How does a small protein grip a surface where greasy side chains lie among charged groups and exposed backbone? Burying the greasy parts pays, but each polar group taken out of water needs a new partner. Here the surface belongs to an AraC effector-binding domain-containing protein from Rothia, and the binder is a 69-residue miniprotein.

Target sequence: MIGARVEHKDEFFIAGFRETVKQGAGIGELWKKLTAHAEARGVTMPEVHSMGVIVGMNAAGEFDYMAGILVENLETAQALGLNALKVDGGEFAVTTVEGPVPMSTMAGVDHLMGTFLPASGFKPNGPVFEAYGPGDPSADDFQMQVWVPVKAA

Starting binder: MSRPGGPAYLNLMMESEAKKSGRSVYAFALIDIDTGDLVKAYVLTDDPEDAKEILEEVERIVAAMKAAR

A model of the two together, with the target as the first chain:
Amino acid sequence: MIGARVEHKDEFFIAGFRETVKQGAGIGELWKKLTAHAEARGVTMPEVHSMGVIVGMNAAGEFDYMAGILVENLETAQALGLNALKVDGGEFAVTTVEGPVPMSTMAGVDHLMGTFLPASGFKPNGPVFEAYGPGDPSADDFQMQVWVPVKAA
Amino acid sequence: MSRPGGPAYLNLMMESEAKKSGRSVYAFALIDIDTGDLVKAYVLTDDPEDAKEILEEVERIVAAMKAAR
């Protein structure tokens, strides 16, 4: 298993749209909005590394979700007319999974949270990041990673 | 890339107030975004006696949020 490990990541930025959503259809619509916006500005969305993150859930049961792409800095997000999320550098549990979304995403989360982290000496320290590779997320050979910030238990 | 909707994943971290020794407990909940149902919870603790209490708290939080929807 080229699987789960803890590795250091430098700080990174996610450029995209962040909205409160009640249903999975709302997440899908946010990705459509991001795709149209970025492609109008010269980004070839199937060729970039995309990021999804559920930041949290409010008292009304709504989810604070961000759909975006990895960028080098805040200035790039601003030039694209996108919201920016800065993610502090630190230790991350990372696993690579293969297969169509969302089954691959669920497998990665289940492995990190149910198997790897309990045995690792680390605990979660932030949200789950969905780190999509390039290509078609419905393909059997689609690859992505699940990233979770961690700290020593 | 286009991501259709799907199961929700909620990162729910909490520290148990029952821990008087300064240890921390973390919980992560997998929630169906469409129904608000708790699908699965993961409790990471260095004190197994806390796990049941933490699971009950996660269930209460998720149920309250579902009822508010």

All structures and binding outcomes here are computed predictions, not laboratory measurements. Each variant is built on and compared with the parent, meaning the best design so far. Edits are always in the binder.

P7→V + N11→K changes a loop proline resting on target P102 and M106, and a strand asparagine hydrogen-bonded to the backbone of target G126. If these edits were made, binding would probably be compromised. The variant has no reliable modelled placement, so its contacts cannot tell us why.

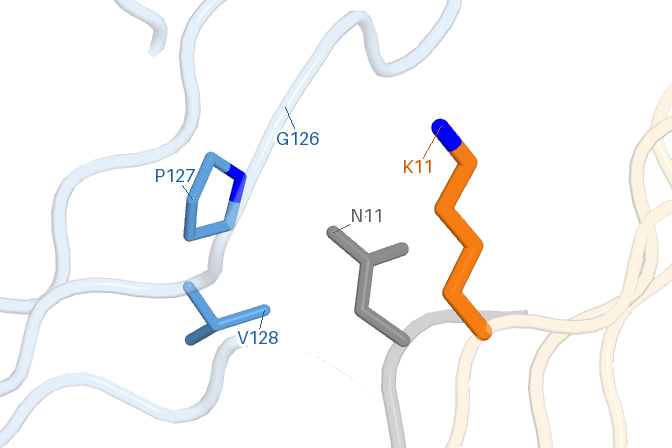
N11→K beside target G126, P127 and V128, with the old side chain gray, the new one orange and target residues blue. Dashes in these pictures mark polar contacts in a single prediction; the text follows the consensus of the predictions, so the two can differ.

Y9→M + L10→E alters neighbours on the first strand, which touch target T105 and target G56 and M57, respectively. Relative to the parent, this is predicted to be a poorer binder. Its docking is uncertain, though putting a charge against a nonpolar patch is a plausible cost.

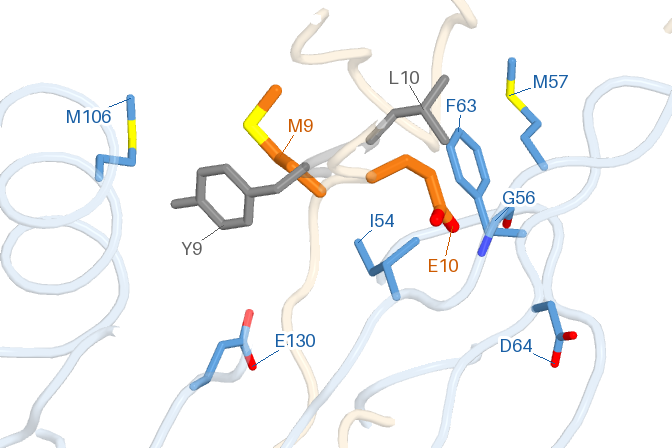
Y9→M + L10→E laid onto the parent's pose, near target I54, M57, F63 and M106.

R3→Y + F28→I + R69→A spans the interface. The loop residue R3 forms a salt bridge with target E130 and lies against target W31 and Y132. F28 covers target M113 and V128, while R69 hydrogen-bonds to the backbone of target K22. When you make these edits, predicted affinity falls. No dependable complex emerges, and the blame cannot be divided.

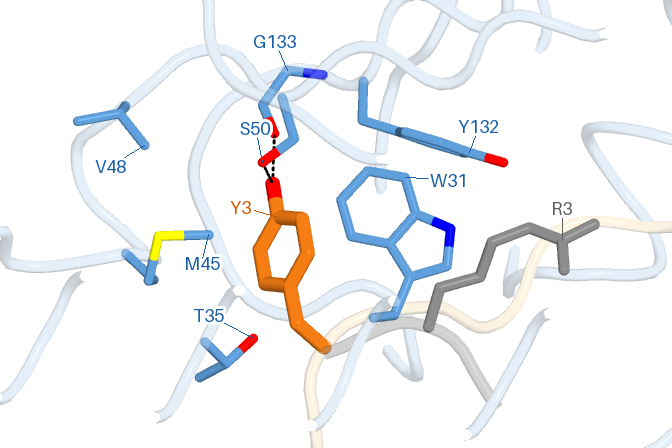
R3→Y near target W31, M45 and Y132.

R3→V + Y42→F shrinks the same arginine and removes the hydroxyl through which Y42, on the third strand, bonds to target D110. The result is a weaker predicted hit than the parent. The lost hydroxyl may matter, but there is no trustworthy structure to check.

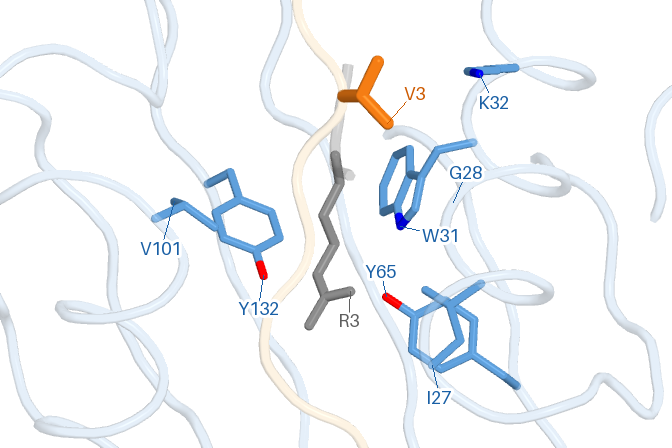
R3→V near target I27, W31, V101 and Y132.

R3→K + D34→L + Y42→L revisits both positions and replaces a loop aspartate bonded to the backbone of target G24. With these edits, binding would probably suffer. The placement is again unresolved, and keeping a positive charge at position 3 is not enough in this combination.

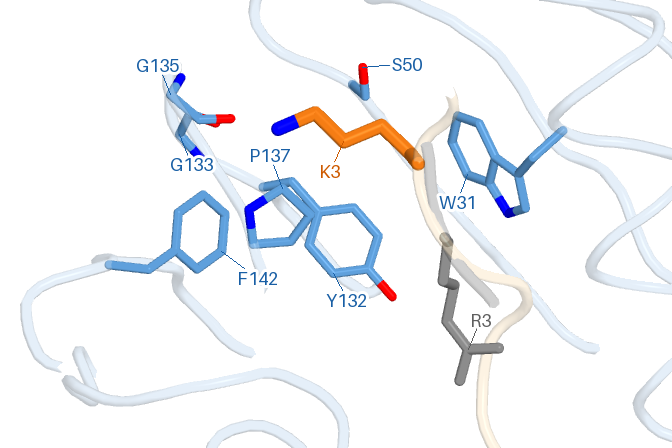
R3→K laid onto the parent's pose, near target W31, Y132 and P137.

S2→P + Y26→W + L30→V edits a serine that grazes target P137, a second-strand tyrosine touching target K123 and K151, and a leucine with no lasting contact. Against the parent, the trio makes a better predicted binder and is carried forward. P2 settles on target W31 and Y132, W26 spreads over target M113, K123 and P124, and V30 meets target M106. Added nonpolar burial probably helps, though any of the three could be responsible.

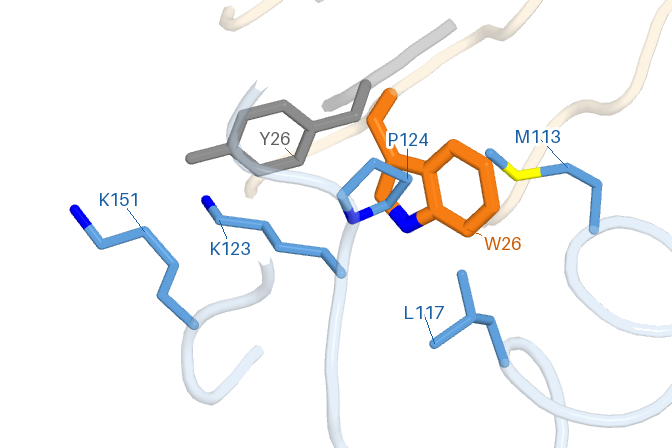
Y26→W among target M113, K123, P124 and K151.

R3→P + S16→L replaces the arginine, still paired with target E130 and touching target I27 and W31, along with a serine outside the interface. When you put these in, predicted affinity rises sharply, giving a new parent. P3 nestles against target V101 and P137, while L16 finds no regular partner. The binder shifts, bringing its Y9 onto target P102 and breaking its D34 bond to target G24. Consecutive prolines may stiffen the loop in a useful shape, although S16→L could contribute indirectly. The salt bridge evidently is dispensable here.

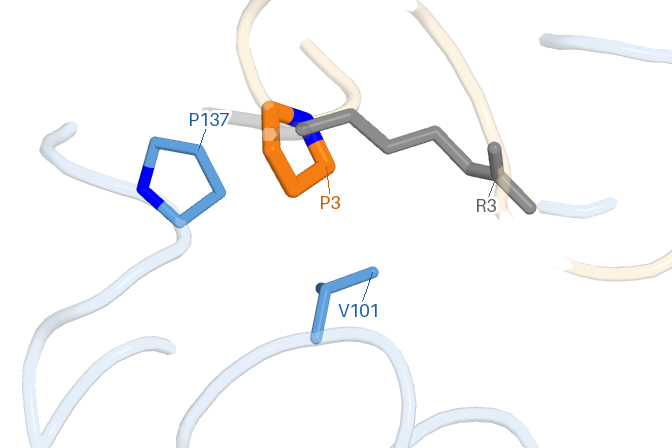
R3→P beside target V101 and P137, with the earlier binder laid onto the new pose.

M1→Q + E57→R changes the first residue, which touches target W31, T35 and M45, and a helix position without steady contacts. If both were made, binding would probably be about the same, so the parent stays. Q1 keeps much of the packing and hydrogen-bonds to target T35, suggesting that glutamine can stand in for methionine. R57 remains unengaged.

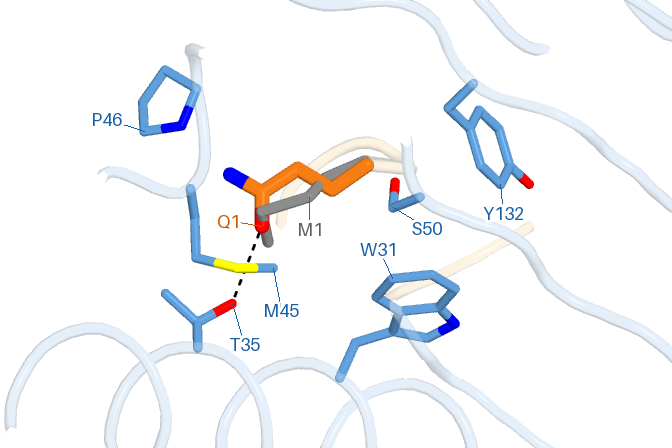
M1→Q near target W31, T35, M45 and S50.

G6→T + M13→Q alters a loop glycine that skims target G28 and a strand methionine lying on target M113 and P124. Relative to the parent, this is a far poorer predicted binder. T6 presses on target G28, Q13 turns to bond with the backbone of target G126, and binder M1 loses target W31 and S50. The new bond may not repay the lost hydrophobic cover, or threonine may distort the loop.

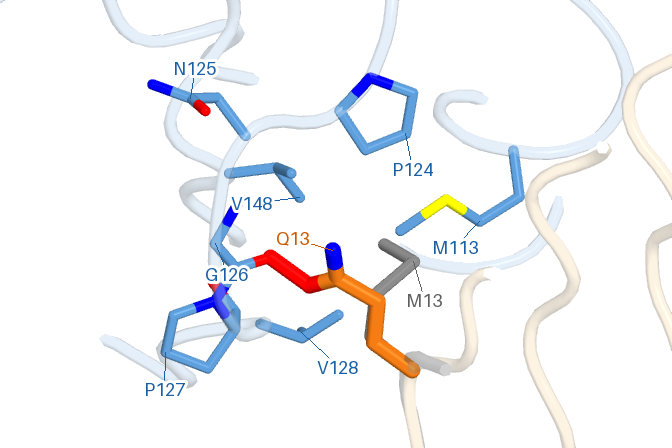
M13→Q near target M113, P124, G126 and P127.

P7→I + A8→T + L10→E changes loop residues on target I27 and P102, plus the leucine now lying against target I54 and F63. When you introduce them, predicted affinity drops steeply, and no convincing placement remains. Both variants carrying E10 have fared badly, consistent with a patch that dislikes charge, though neither tests it alone.

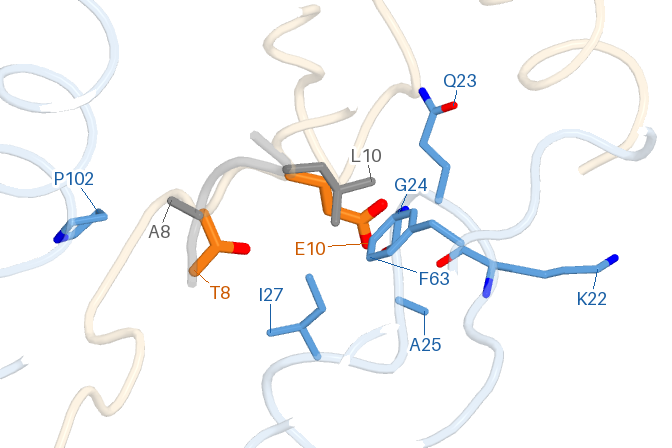
A8→T + L10→E near target Q23, I27, F63 and P102.

M1→G + L12→V removes the side chain on target W31, T35 and M45 and shortens a strand leucine on target I54 and F63. This gives a comparable predicted hit, and the parent is kept. G1 bonds backbone to backbone with target G133 and G135, while V12 retains only target F63. Main-chain bonding may offset the reduced packing.

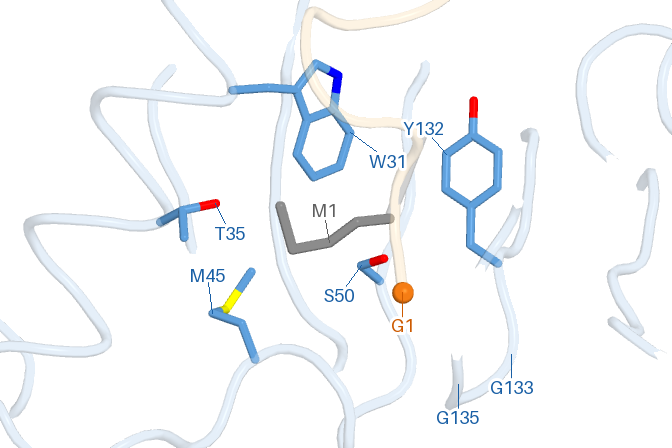
M1→G near target W31, M45, G133 and G135.

L12→F + F28→Y enlarges that leucine and adds a hydroxyl to the second-strand ring facing target V109, M113 and V128. If these edits were made, binding would probably be badly compromised. F12 adds target M57, but Y28 loses target V128 and binder A8 leaves target P102. Crowding or a poorly satisfied hydroxyl could be the cause.

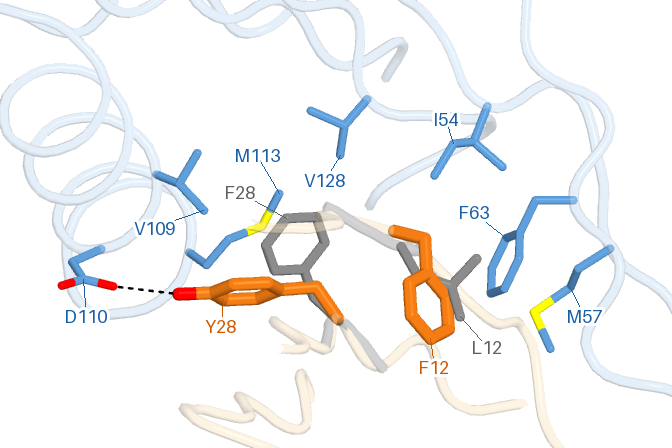
L12→F + F28→Y among target I54, F63, V109, M113 and V128.

M1→N + P2→N replaces the opening pair, both of which touch target W31, with the proline also on target Y132. Compared with the parent, the binder is predicted to be poorer. N1 reaches target P46 and the backbone of target G133, while N2 loses target Y132. Since position 1 has tolerated other changes, the missing proline ring is the likelier, though unproven, cause.

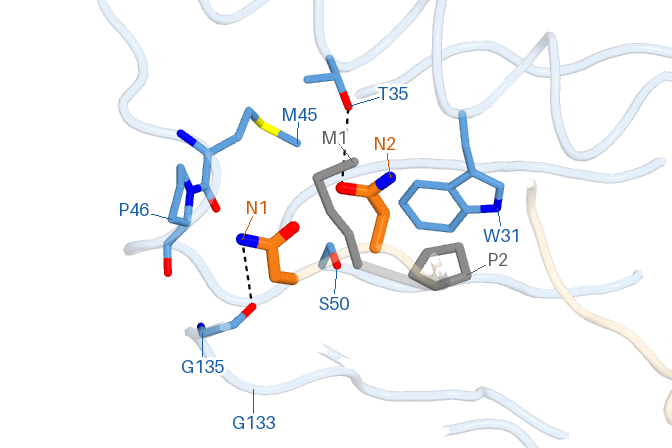
M1→N + P2→N near target W31, P46, S50 and G133.

M1→Q + F28→L swaps the methionine on target W31, T35 and M45 and the ring on target V109, M113 and V128. When you combine them, predicted affinity rises, and this becomes the parent. Q1 moves to target P46 and bonds backbone to backbone with target G133. L28 keeps the ring's partners, while binder N11 gains target V128 and binder M13 gains target V148. The smaller leucine may let the sheet settle closer. That would fit the earlier neutral result with Q1, although neither edit is tested alone.

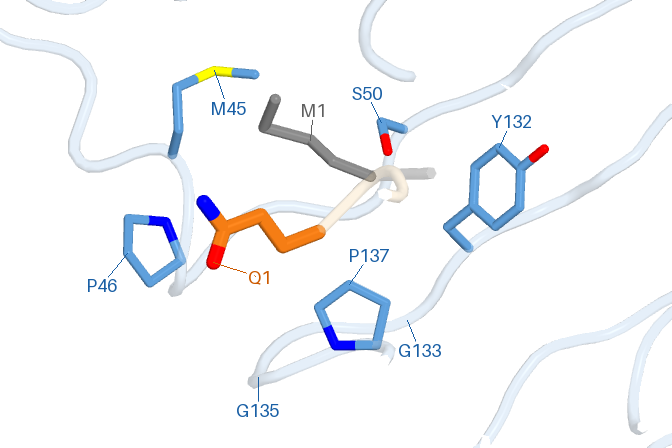
M1→Q near target M45, P46, S50 and G133.

W26→T + Y42→L + M65→Y changes the tryptophan along target K123, P124 and N125, the tyrosine bonded to target D110, and a helix methionine on target Q23, G61 and F63. The outcome is a much weaker predicted hit. T26 keeps only target P124, L42 keeps only target M113, and Y65 loses target Q23. Giving up broad aromatic surfaces and their hydrogen bonds is a likely explanation.

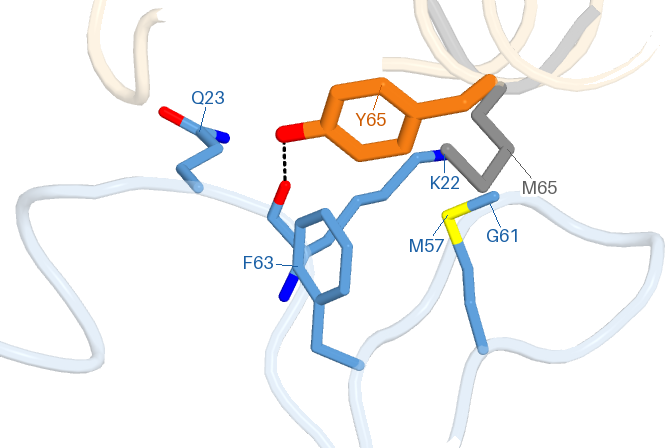
M65→Y near target Q23, G61 and F63.

P2→N + N11→R + A68→S edits the proline on target W31 and Y132, the asparagine now bonded to target E130, and an alanine brushing target K22. With these in place, binding would probably weaken. R11 forms a salt bridge with target E130 and the S68 backbone bonds to target K22. However, N2 again loses target Y132, and binder K40 loses its salt bridge to target D110. The losses seem to outweigh the new polar contacts.

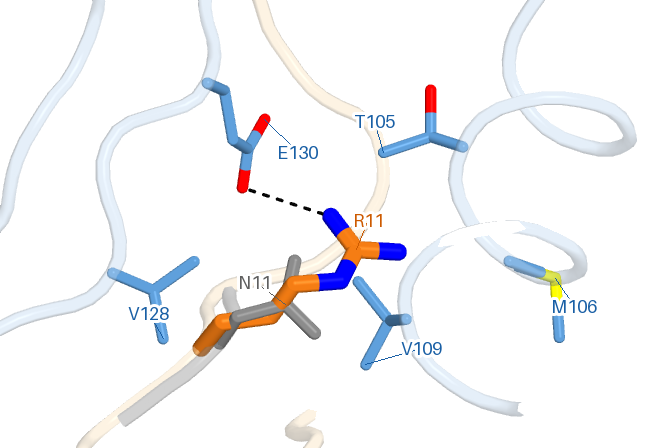
N11→R among target T105, V109, V128 and E130.

Q1→N + N11→F shortens the glutamine on target P46 and replaces the asparagine on target V128 and E130. Relative to the parent, this is predicted to be an equivalent binder, so it is not adopted. N1 adds target P137 and a bond to the backbone of target G135. F11 extends across target T105, M106 and V109, and that wider packing may balance its inability to hydrogen-bond with target E130.

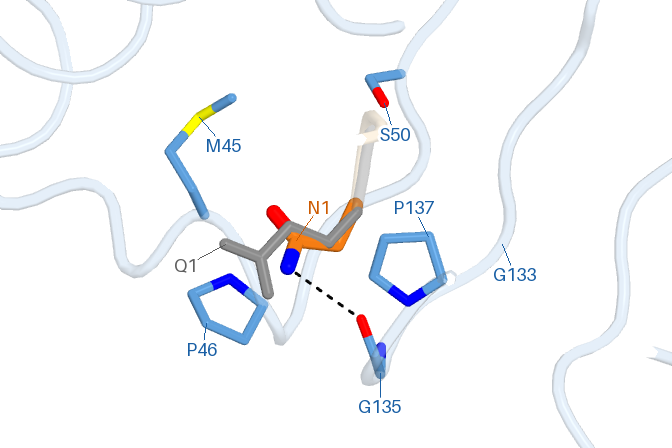
Q1→N near target P46, G133, G135 and P137.

The best design overall carries M1→Q + S2→P + R3→P + S16→L + Y26→W + F28→L + L30→V. It is predicted to bind far better than the start, with a confidently modelled interface.

Its sequence is: QPPPGGPAYLNLMMELEAKKSGRSVWALAVIDIDTGDLVKAYVLTDDPEDAKEILEEVERIVAAMKAAR

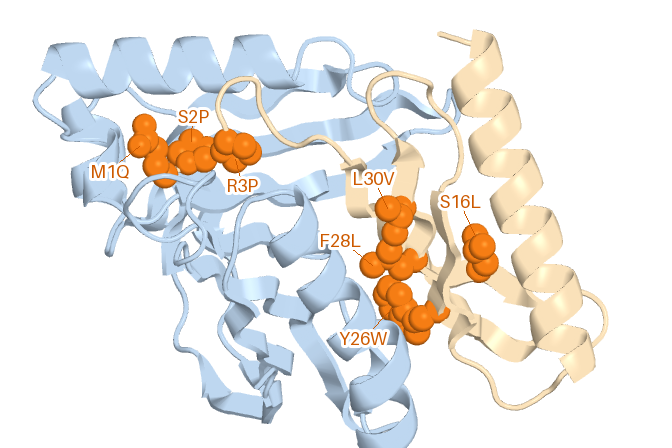
The final complex, with the target pale blue, the binder pale orange and side chains that differ from the start as orange spheres.

For this target, the predictions favor a binder sheet with medium-sized hydrophobic side chains at its centre: L10 and L12 on target I54 and F63, and M13 and L28 on target M113 and V128. Beside these, they favor aromatics that also hydrogen-bond, with W26 on the backbone of target P124 and Y42 on target D110, which binder K40 also engages. In the opening loop, they favor prolines at positions 2 and 3 against target W31, V101 and Y132. Binder position 1 is permissive, and position 11 appears to accept either asparagine or phenylalanine.

Because the edits come in groups, the warnings are tentative. The predictions lean against charge at binder positions 10 and 11, polar replacements at 2 and 13, extra bulk at 12 and 28, and trimming the aromatics at 26 and 42. A new hydrogen bond or salt bridge seems a poor bargain when it disturbs the packing around it.